Design review of an antibody Fv against stage V sporulation protein S

The target was stage V sporulation protein S, a small bacterial protein. Its site was a largely helical surface with adjoining loops, mixing charged and nonpolar side chains.

Target sequence: MDLIKVSATSRTSAVAGAIAGIFRERQSVNVQAIGASAVNQAVKALALARNYLAEDGYDVVGIPEFVDVEIDGNIRTAIRITVVQR

Starting Fv: VH: EVQLVESGGGVVQPGGSLRLSCVASGFTFKGNGINWVRQAPGKGLEWVAFVSSRNNLEYYAESVRGRFTISRDDSKNTVFLQMDSLRPEDTAIYYCAKKRRREGGYPEDLVFAHWGQGTLVTVSS VL: QSALTQPASVSGSPGQSITISCTGTTSDVLSLEVVSWYQQHPGKAPKAIIFDASKRPSGISNRFSGSKFGNTASLTISGLQAEDEADYYCAALGPIVKTLFGGGTKVTVL

Modelled complex:
Amino acid sequence: MDLIKVSATSRTSAVAGAIAGIFRERQSVNVQAIGASAVNQAVKALALARNYLAEDGYDVVGIPEFVDVEIDGNIRTAIRITVVQR
Amino acid sequence: EVQLVESGGGVVQPGGSLRLSCVASGFTFKGNGINWVRQAPGKGLEWVAFVSSRNNLEYYAESVRGRFTISRDDSKNTVFLQMDSLRPEDTAIYYCAKKRRREGGYPEDLVFAHWGQGTLVTVSS
Amino acid sequence: QSALTQPASVSGSPGQSITISCTGTTSDVLSLEVVSWYQQHPGKAPKAIIFDASKRPSGISNRFSGSKFGNTASLTISGLQAEDEADYYCAALGPIVKTLFGGGTKVTVL
Repeated sequence: MDLIKVSATSRTSAVAGAIAGIFRERQSVNVQAIGASAVNQAVKALALARNYLAEDGYDVVGIPEFVDVEIDGNIRTAIRITVVQR
Repeated sequence: EVQLVESGGGVVQPGGSLRLSCVASGFTFKGNGINWVRQAPGKGLEWVAFVSSRNNLEYYAESVRGRFTISRDDSKNTVFLQMDSLRPEDTAIYYCAKKRRREGGYPEDLVFAHWGQGTLVTVSS
Repeated sequence: QSALTQPASVSGSPGQSITISCTGTTSDVLSLEVVSWYQQHPGKAPKAIIFDASKRPSGISNRFSGSKFGNTASLTISGLQAEDEADYYCAALGPIVKTLFGGGTKVTVL
């Protein structure tokens, strides 16, 4: 499943376009963020992507989960949001 | 060249019905959602309804929900707005409008880049 | 009762610059990153002049510029000309495909 990593400095409209583009091709996508600011950007991007995908007739939702990821040899806790059609 | 042409406006009494049509050309109709936007005389723009490019998802402004029905016929490149239980405050020029879109996983343009010239609906006793 | 507040009117003399503000007033305004601006002359359909807060569609004069700061977007018209006399609307994204329009600003060229 494709994974989009979001940072605190990510532009929400750019992330939303990537979510929509991948979803149109594969009907699923994961969005992942570490830390409060990055999670805020990810959730805002998903809110915008719902508008993009409604143009195509998709009604999507995000399902958040905690996941552990390895970054530079260290385990970090991320939020991963799975985007699926409702 | 993208063109949107509205028709079906007219004068009706309160409680009456009208059906507007928007005929589209110059783009792949099936790949695009279409909006209705209205403008009451001397007033601003108000988004009314949207129908998606597939699965025919329909969205409405609260002011018209339950009274208006948007639909599309892809074989005729046409979007319809069925307006029932019309009220004097529904008096407006009704535009169909299309957003510009980019394909793939890239940012979308959420701007109404294409508008028809509108059709006038007057609801009065 | 627009979710986006614009001044009712703005005026200027030929050659001056004017600025029209557009302020989000409710939680319905999802993002000003995708604010668009429309120009409407009497009897005509609206025409998009700014999208994504600051970008111009092809064919739009660079006298039109857009910006945003906080919950306010701005349209600036520099080198004001008689043909700029029109109504101007901002628009932003609201909940689920809903487009929120400002109340409009009448620009008068003195």

All structures and outcomes were computed rather than measured, with each effect derived by comparing predicted interfaces. Numbering runs sequentially along each chain and follows no antibody scheme. Binder residues are marked VH or VL, and unmarked residues belong to the target.

The first mutant, VH Leu57Phe, changed a CDR-H2 leucine that rested on Gly57. According to the prediction, it left the binder about as good at holding the target, and it was not kept. The ring also reached Tyr58 and Asp59, but VH Glu108 lost contact with Tyr52, possibly offsetting any gain.

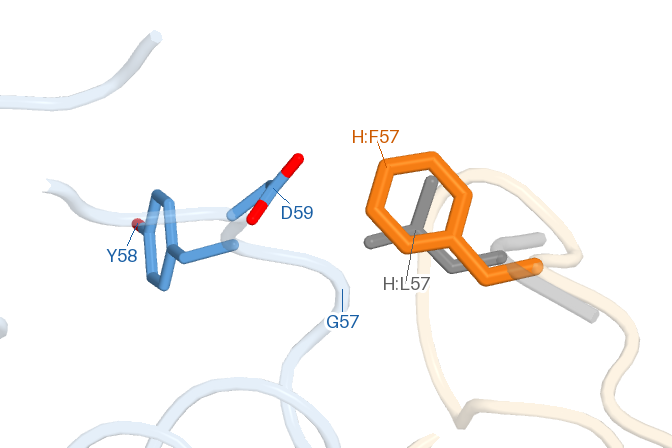
VH Leu57Phe is shown with the old side chain in gray, the new one in orange, and target Gly57, Tyr58 and Asp59 in blue. The close-ups each come from a single predicted structure, whose polar contacts are dashed; some don't hold up in repeat predictions, and the text doesn't count them.

VH Glu108Val replaced a CDR-H3 glutamate that formed a salt bridge with Arg24 and lay against Tyr52. Set against the parent sequence, this variant was a stronger predicted binder and became the new parent. The valine met Glu55, while VH Tyr106 gained contacts with Ala20 and Arg24 and a hydrogen bond to Asp56. Removing a negative charge near Glu55 and Asp56 may have outweighed the lost salt bridge.

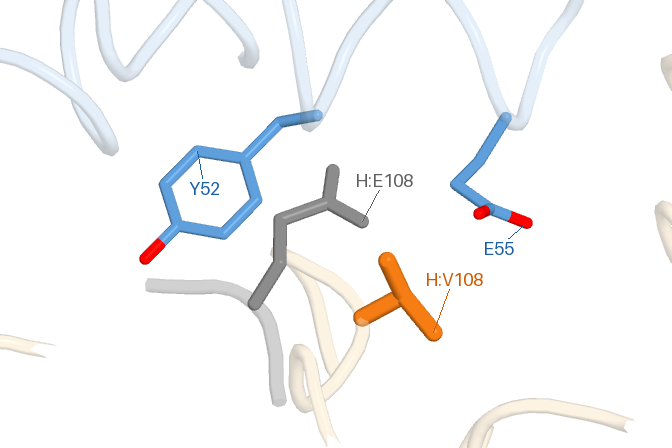
VH Glu108Val is shown with Tyr52 and Glu55, the old binder laid onto the new pose.

VH Phe50Tyr, Ser52Glu, Arg54Leu and Leu57Tyr came together in CDR-H2. The phenylalanine had covered Ala54 and Glu55, the serine grazed Ala54 and Gly57, the arginine met Asp56 near Arg24, and the leucine now spanned Gly57 to Asp59. The predicted result was a far worse binder. No reliable pose emerged, so contacts could not explain the loss, although making this loop more negative beside an acidic patch was a plausible cause.

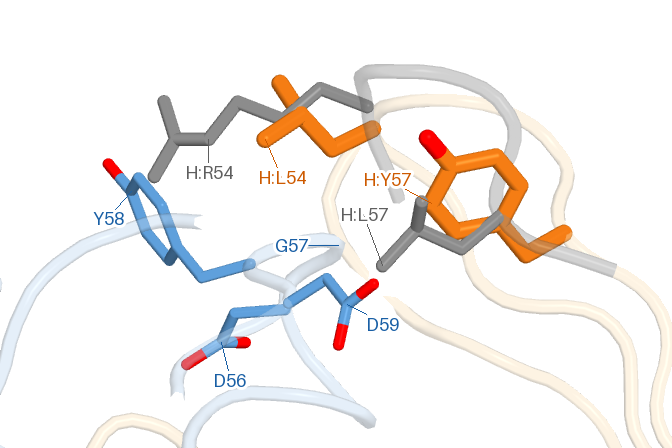
VH Arg54Leu and Leu57Tyr are shown with Asp56, Gly57, Tyr58 and Asp59.

The next mutant combined VH Ser53Pro, Asn55Ser and Val108Ile with VL Val97Asn. The serine and asparagine had hydrogen-bonded to the backbones of Glu55 and Gly57 respectively, the VH valine touched Glu55, and the VL valine's backbone bonded to Asn51. In the prediction, these mutations made the binder better at holding the target, and all were carried forward. The proline lay against Glu55 and Asp56, the isoleucine stayed on Glu55, and VL Asn97 touched Asn51. VH Ser55 made no lasting contact, but VH Asn56 took over the bond to Gly57. Proline may have stiffened the loop in a useful shape, though its share was not isolated.

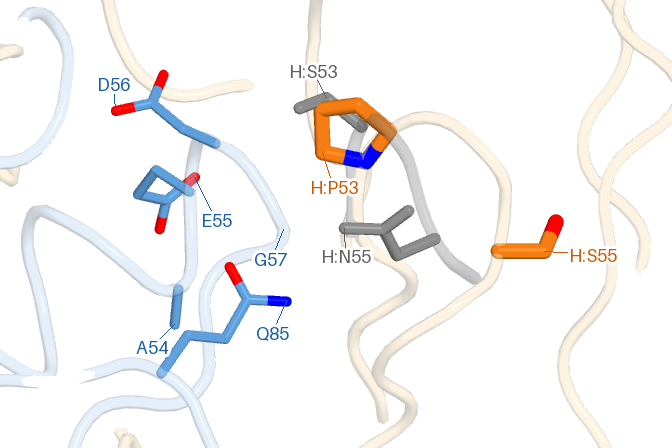
VH Ser53Pro and Asn55Ser are shown with Ala54, Glu55, Asp56 and Gly57.

VH Phe50Leu and Arg54Asn replaced the ring over Ala54 and Glu55 and an arginine that by now only brushed Asp56. This variant was a weaker predicted binder than the parent sequence. The leucine reached only Glu55, the asparagine found no steady partner, and VH Arg101 lost its bond to the Glu55 backbone. VH Tyr59 settled on Ala54, apparently without compensating.

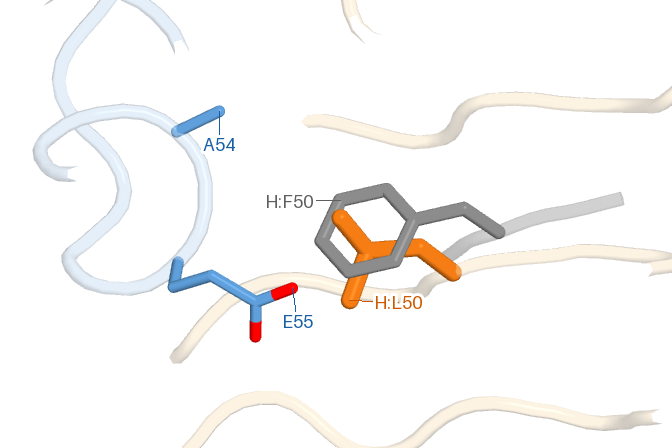
VH Phe50Leu is shown with Ala54 and Glu55.

VH Ile108Leu and VL Asn97Gln altered residues touching Glu55 and Asn51, respectively. The computed outcome was a worse binder. The leucine still met Glu55, and the glutamine touched Ala54 and hydrogen-bonded to Asn51 and Glu55. However, VH Lys99 no longer pressed against Glu55, nor VH Pro107 against Gly17, suggesting that even conservative changes could unsettle CDR-H3.

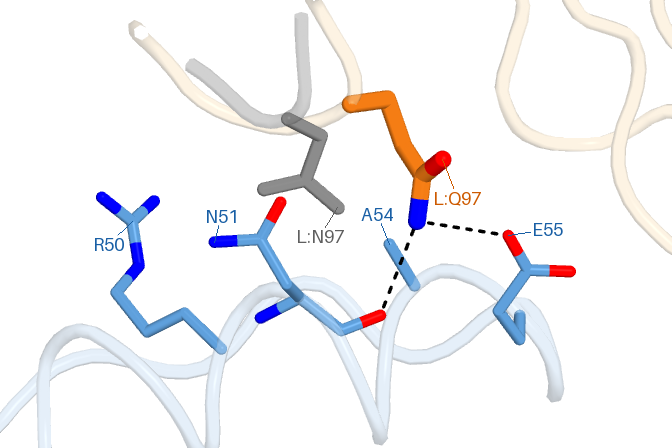
VL Asn97Gln is shown with Arg50, Asn51, Ala54 and Glu55.

VH Phe50Leu was then paired with VH Tyr59Trp, changing the ring on Ala54 and Glu55 and a tyrosine that skimmed Ala54. According to the prediction, the pair made the binder worse at holding the target. Tryptophan covered Ala54, but the new leucine again missed it, and VH Asn56 lost its hold on Gly57. Two losses sharing VH Phe50Leu pointed to a need for the flat ring, without proving it.

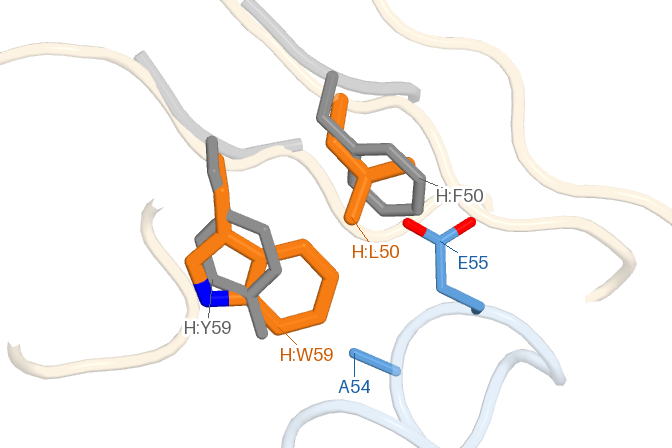
VH Phe50Leu and Tyr59Trp are shown with Ala54 and Glu55.

VH Pro107Ser changed a CDR-H3 proline seated against Gly17 and Tyr52. Compared with the parent sequence, the variant was modelled as a weaker binder. Serine lost both contacts and only grazed Arg24. Glycine leaves room on a helix surface, and the proline probably filled it while also restraining its own loop.

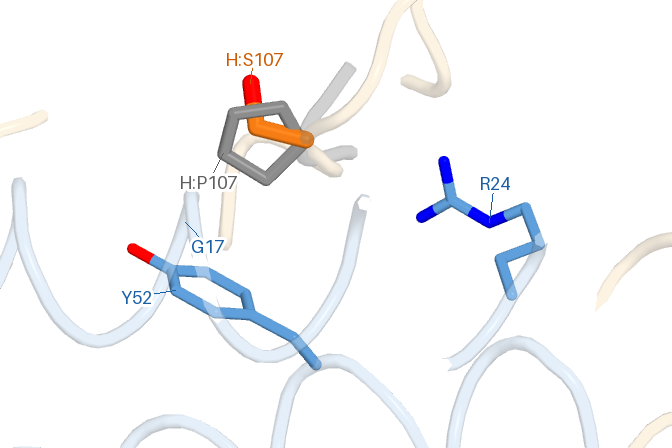
VH Pro107Ser is shown with Gly17, Arg24 and Tyr52.

VH Ser52Gln lengthened a side chain that had scarcely reached Ala54 and Gly57. The prediction was a worse binder. Glutamine made fuller contact with both, but VH Asn56 lost its bond and packing with Gly57, and VH Leu57 left Ala54. The larger residue seemed to displace better-placed neighbours.

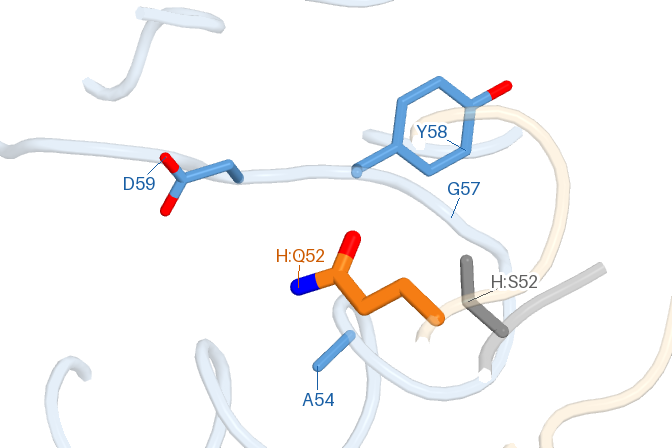
VH Ser52Gln is shown with Ala54, Gly57, Tyr58 and Asp59.

Another mutant carried VH Pro53Ile, Leu57Met, Lys99Arg and Leu110Met. In that order, the old residues had contacted Glu55 and Asp56; Ala54, Gly57 and Asp59; Glu55, through a salt bridge; and Tyr52. The set was predicted to make the binder worse at holding the target. Both methionines broadened their contacts and the isoleucine's backbone bonded to Glu55, but the arginine hardly reached that glutamate. The lost salt bridge was a likely contributor, alongside lost contacts from VH Arg101, VH Pro107 and VL Glu33.

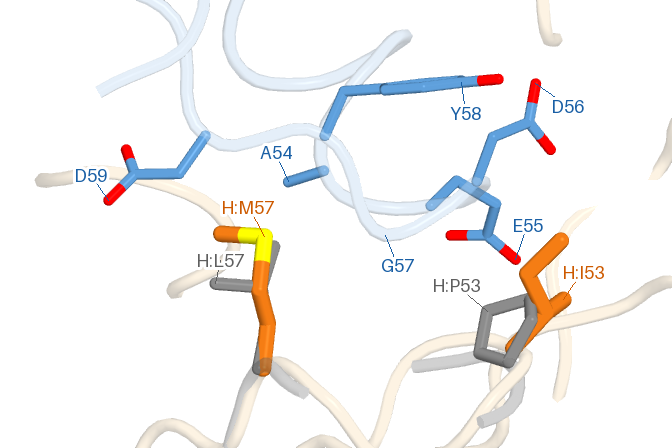
VH Leu57Met and Pro53Ile are shown with the target stretch from Ala54 to Asp59.

In CDR-L3, VL Leu93Pro and Ile96Leu replaced a leucine on Asn51 and an isoleucine with no steady partner. Against the parent sequence, this variant was a stronger predicted binder, and both mutations were kept. The proline rested on Leu48, while the new leucine only brushed Asn51. The VL Gly94 backbone gained a hydrogen bond to Asn51, and VL Asn97 shifted from Asn51 to touch Ala54 and bond with Glu55. The benefit probably came from a reshaped loop that presented its polar groups better.

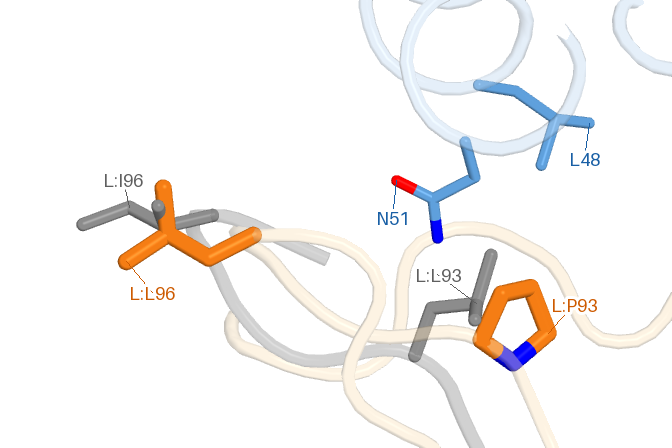
VL Leu93Pro and Ile96Leu are shown with Leu48 and Asn51.

VH Arg54Pro and Leu57Pro were combined with VL Ser31Asn and Glu33Val. The arginine had skimmed Asp56 and Gly57, and the serine Thr12 and Leu48. The leucine had covered Ala54, Gly57 and Asp59, and the glutamate hydrogen-bonded to the backbones and side chains of Thr12 and Ser13. The modelled result was a far worse binder. Valine touched Thr12 but could not replace those bonds, the asparagine had no steady contact, and both prolines made only glancing ones. Lost polar anchoring and a distorted CDR-H2 may both have contributed.

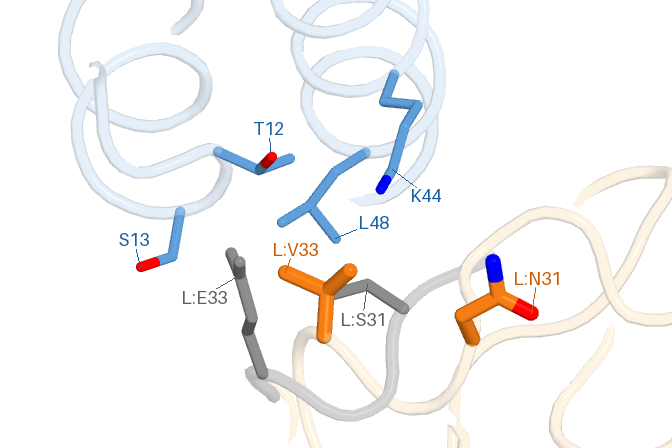
VL Glu33Val and Ser31Asn are shown with Thr12, Ser13, Lys44 and Leu48, the old binder laid onto the new pose.

VH Phe50Tyr and Gly105Asn changed the ring on Ala54 and Glu55 and a glycine whose backbone bonded to Arg24. By the prediction, they made the binder worse at holding the target. Tyrosine added hydrogen bonds to Glu55 and the Ala54 backbone, but the asparagine made no steady contact and VH Ile108 left Tyr52. CDR-H3 may have needed glycine's backbone freedom, or burying the hydroxyl may have cost more than its bonds returned.

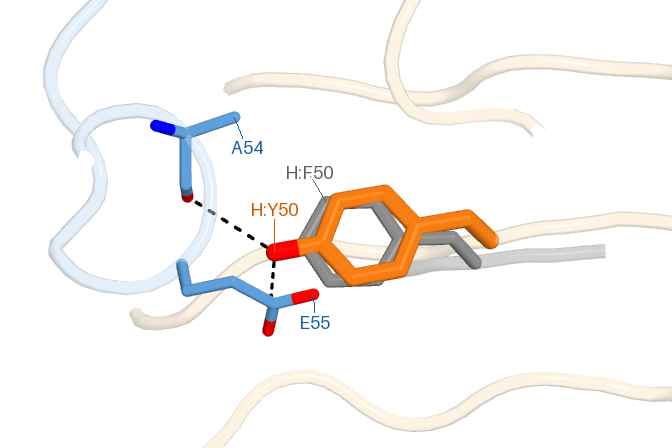
VH Phe50Tyr is shown with Ala54 and Glu55.

VL Glu33Asp shortened the CDR-L1 side chain bonded to Thr12 and Ser13. The variant was predicted to bind about as well as the parent sequence, which stayed in place. Aspartate kept a hydrogen bond to Ser13 and gained a salt bridge with Arg11, which plausibly balanced the bonds it gave up.

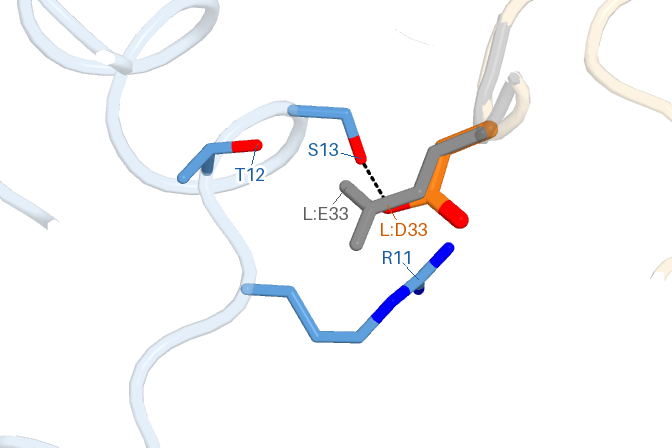
VL Glu33Asp is shown with Arg11, Thr12 and Ser13.

VH Ile108Met and Leu110Val came with VL Leu96Asn and Lys98Tyr. Both VH residues had leaned on Tyr52, the isoleucine also on Glu55, while the VL pair just reached Asn51. The computed result was a far worse binder. Methionine and asparagine held no steady contacts, valine stayed on Tyr52, and tyrosine grazed Asn51. Losing the isoleucine's packing was the most visible explanation, though it was not tested alone.

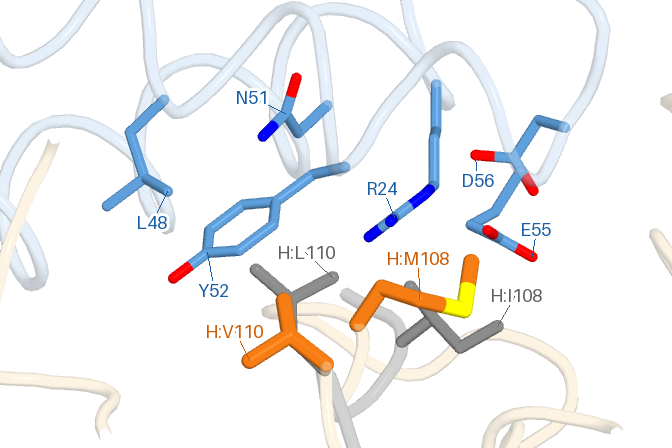
VH Leu110Val and Ile108Met are shown with target residues including Asn51, Tyr52 and Glu55.

VH Pro53Ser and Ile108Glu, with VL Pro93Leu and Asn97Val, restored starting residues. The VH proline had touched Glu55 and Asp56, the isoleucine Tyr52 and Glu55, the VL proline Leu48, and the asparagine Ala54 and Glu55. According to the prediction, this made the binder far worse at holding the target. The Arg24 salt bridge and the serine's bonds to Glu55 returned, and both VL residues met Asn51. However, VH Lys99 and VH Arg101 lost contacts with Glu55, and VH Pro107 left Gly17, consistent with a less well seated CDR-H3.

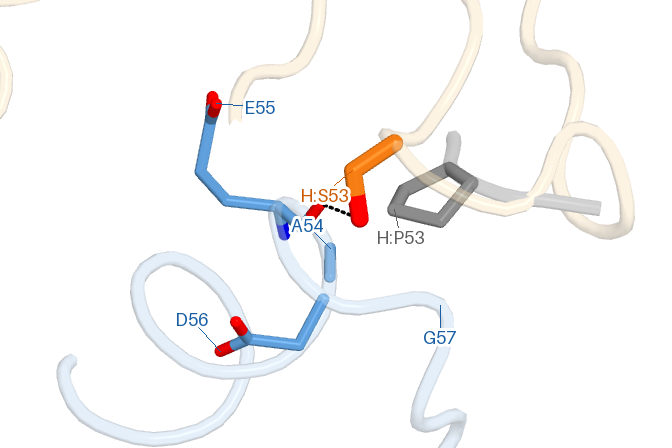
VH Pro53Ser is shown with Ala54, Glu55, Asp56 and Gly57.

The best design overall carried VH Ser53Pro, Asn55Ser and Glu108Ile with VL Leu93Pro, Ile96Leu and Val97Asn. It was predicted to bind far better than the starting Fv, with a confidently modelled interface.

Final Fv: VH: EVQLVESGGGVVQPGGSLRLSCVASGFTFKGNGINWVRQAPGKGLEWVAFVSPRSNLEYYAESVRGRFTISRDDSKNTVFLQMDSLRPEDTAIYYCAKKRRREGGYPIDLVFAHWGQGTLVTVSS VL: QSALTQPASVSGSPGQSITISCTGTTSDVLSLEVVSWYQQHPGKAPKAIIFDASKRPSGISNRFSGSKFGNTASLTISGLQAEDEADYYCAAPGPLNKTLFGGGTKVTVL

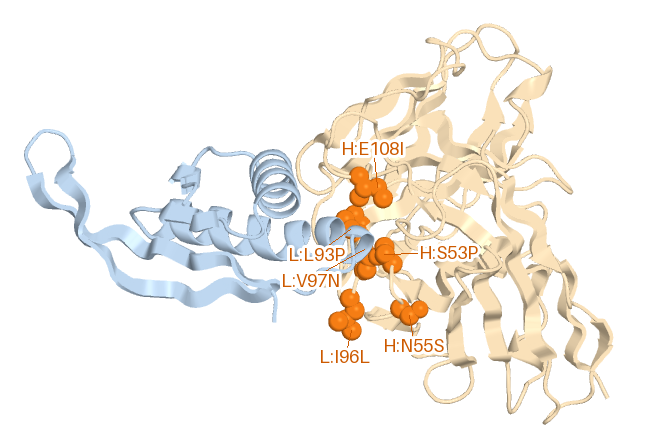
The final complex is shown with the target in pale blue, the binder in pale orange, and side chains that differ from the start as orange spheres.

The predictions favored a binder built around Tyr52, Ala54, Glu55 and Asp56. VH Lys99 and VH Arg101 paired with the two acids, while nonpolar VH Pro107, VH Ile108 and VH Leu110 gathered on Tyr52. Single mutations supported proline at VH 107 and a branched nonpolar residue over glutamate at VH 108. They also favored serine over a longer side chain at VH 52 and accepted either acid at VL 33, facing Ser13. Grouped mutations suggested, less firmly, phenylalanine at VH 50, glycine at VH 105, prolines at VH 53 and VL 93, and asparagine at VL 97.

The predictions argued against negative charge near the acidic patch, against removing the VL 33 carboxylate, and against treating proline as useful everywhere in CDR-H2. They also disfavored larger side chains that gained contacts at the expense of their neighbours' hold on Glu55 and Gly57.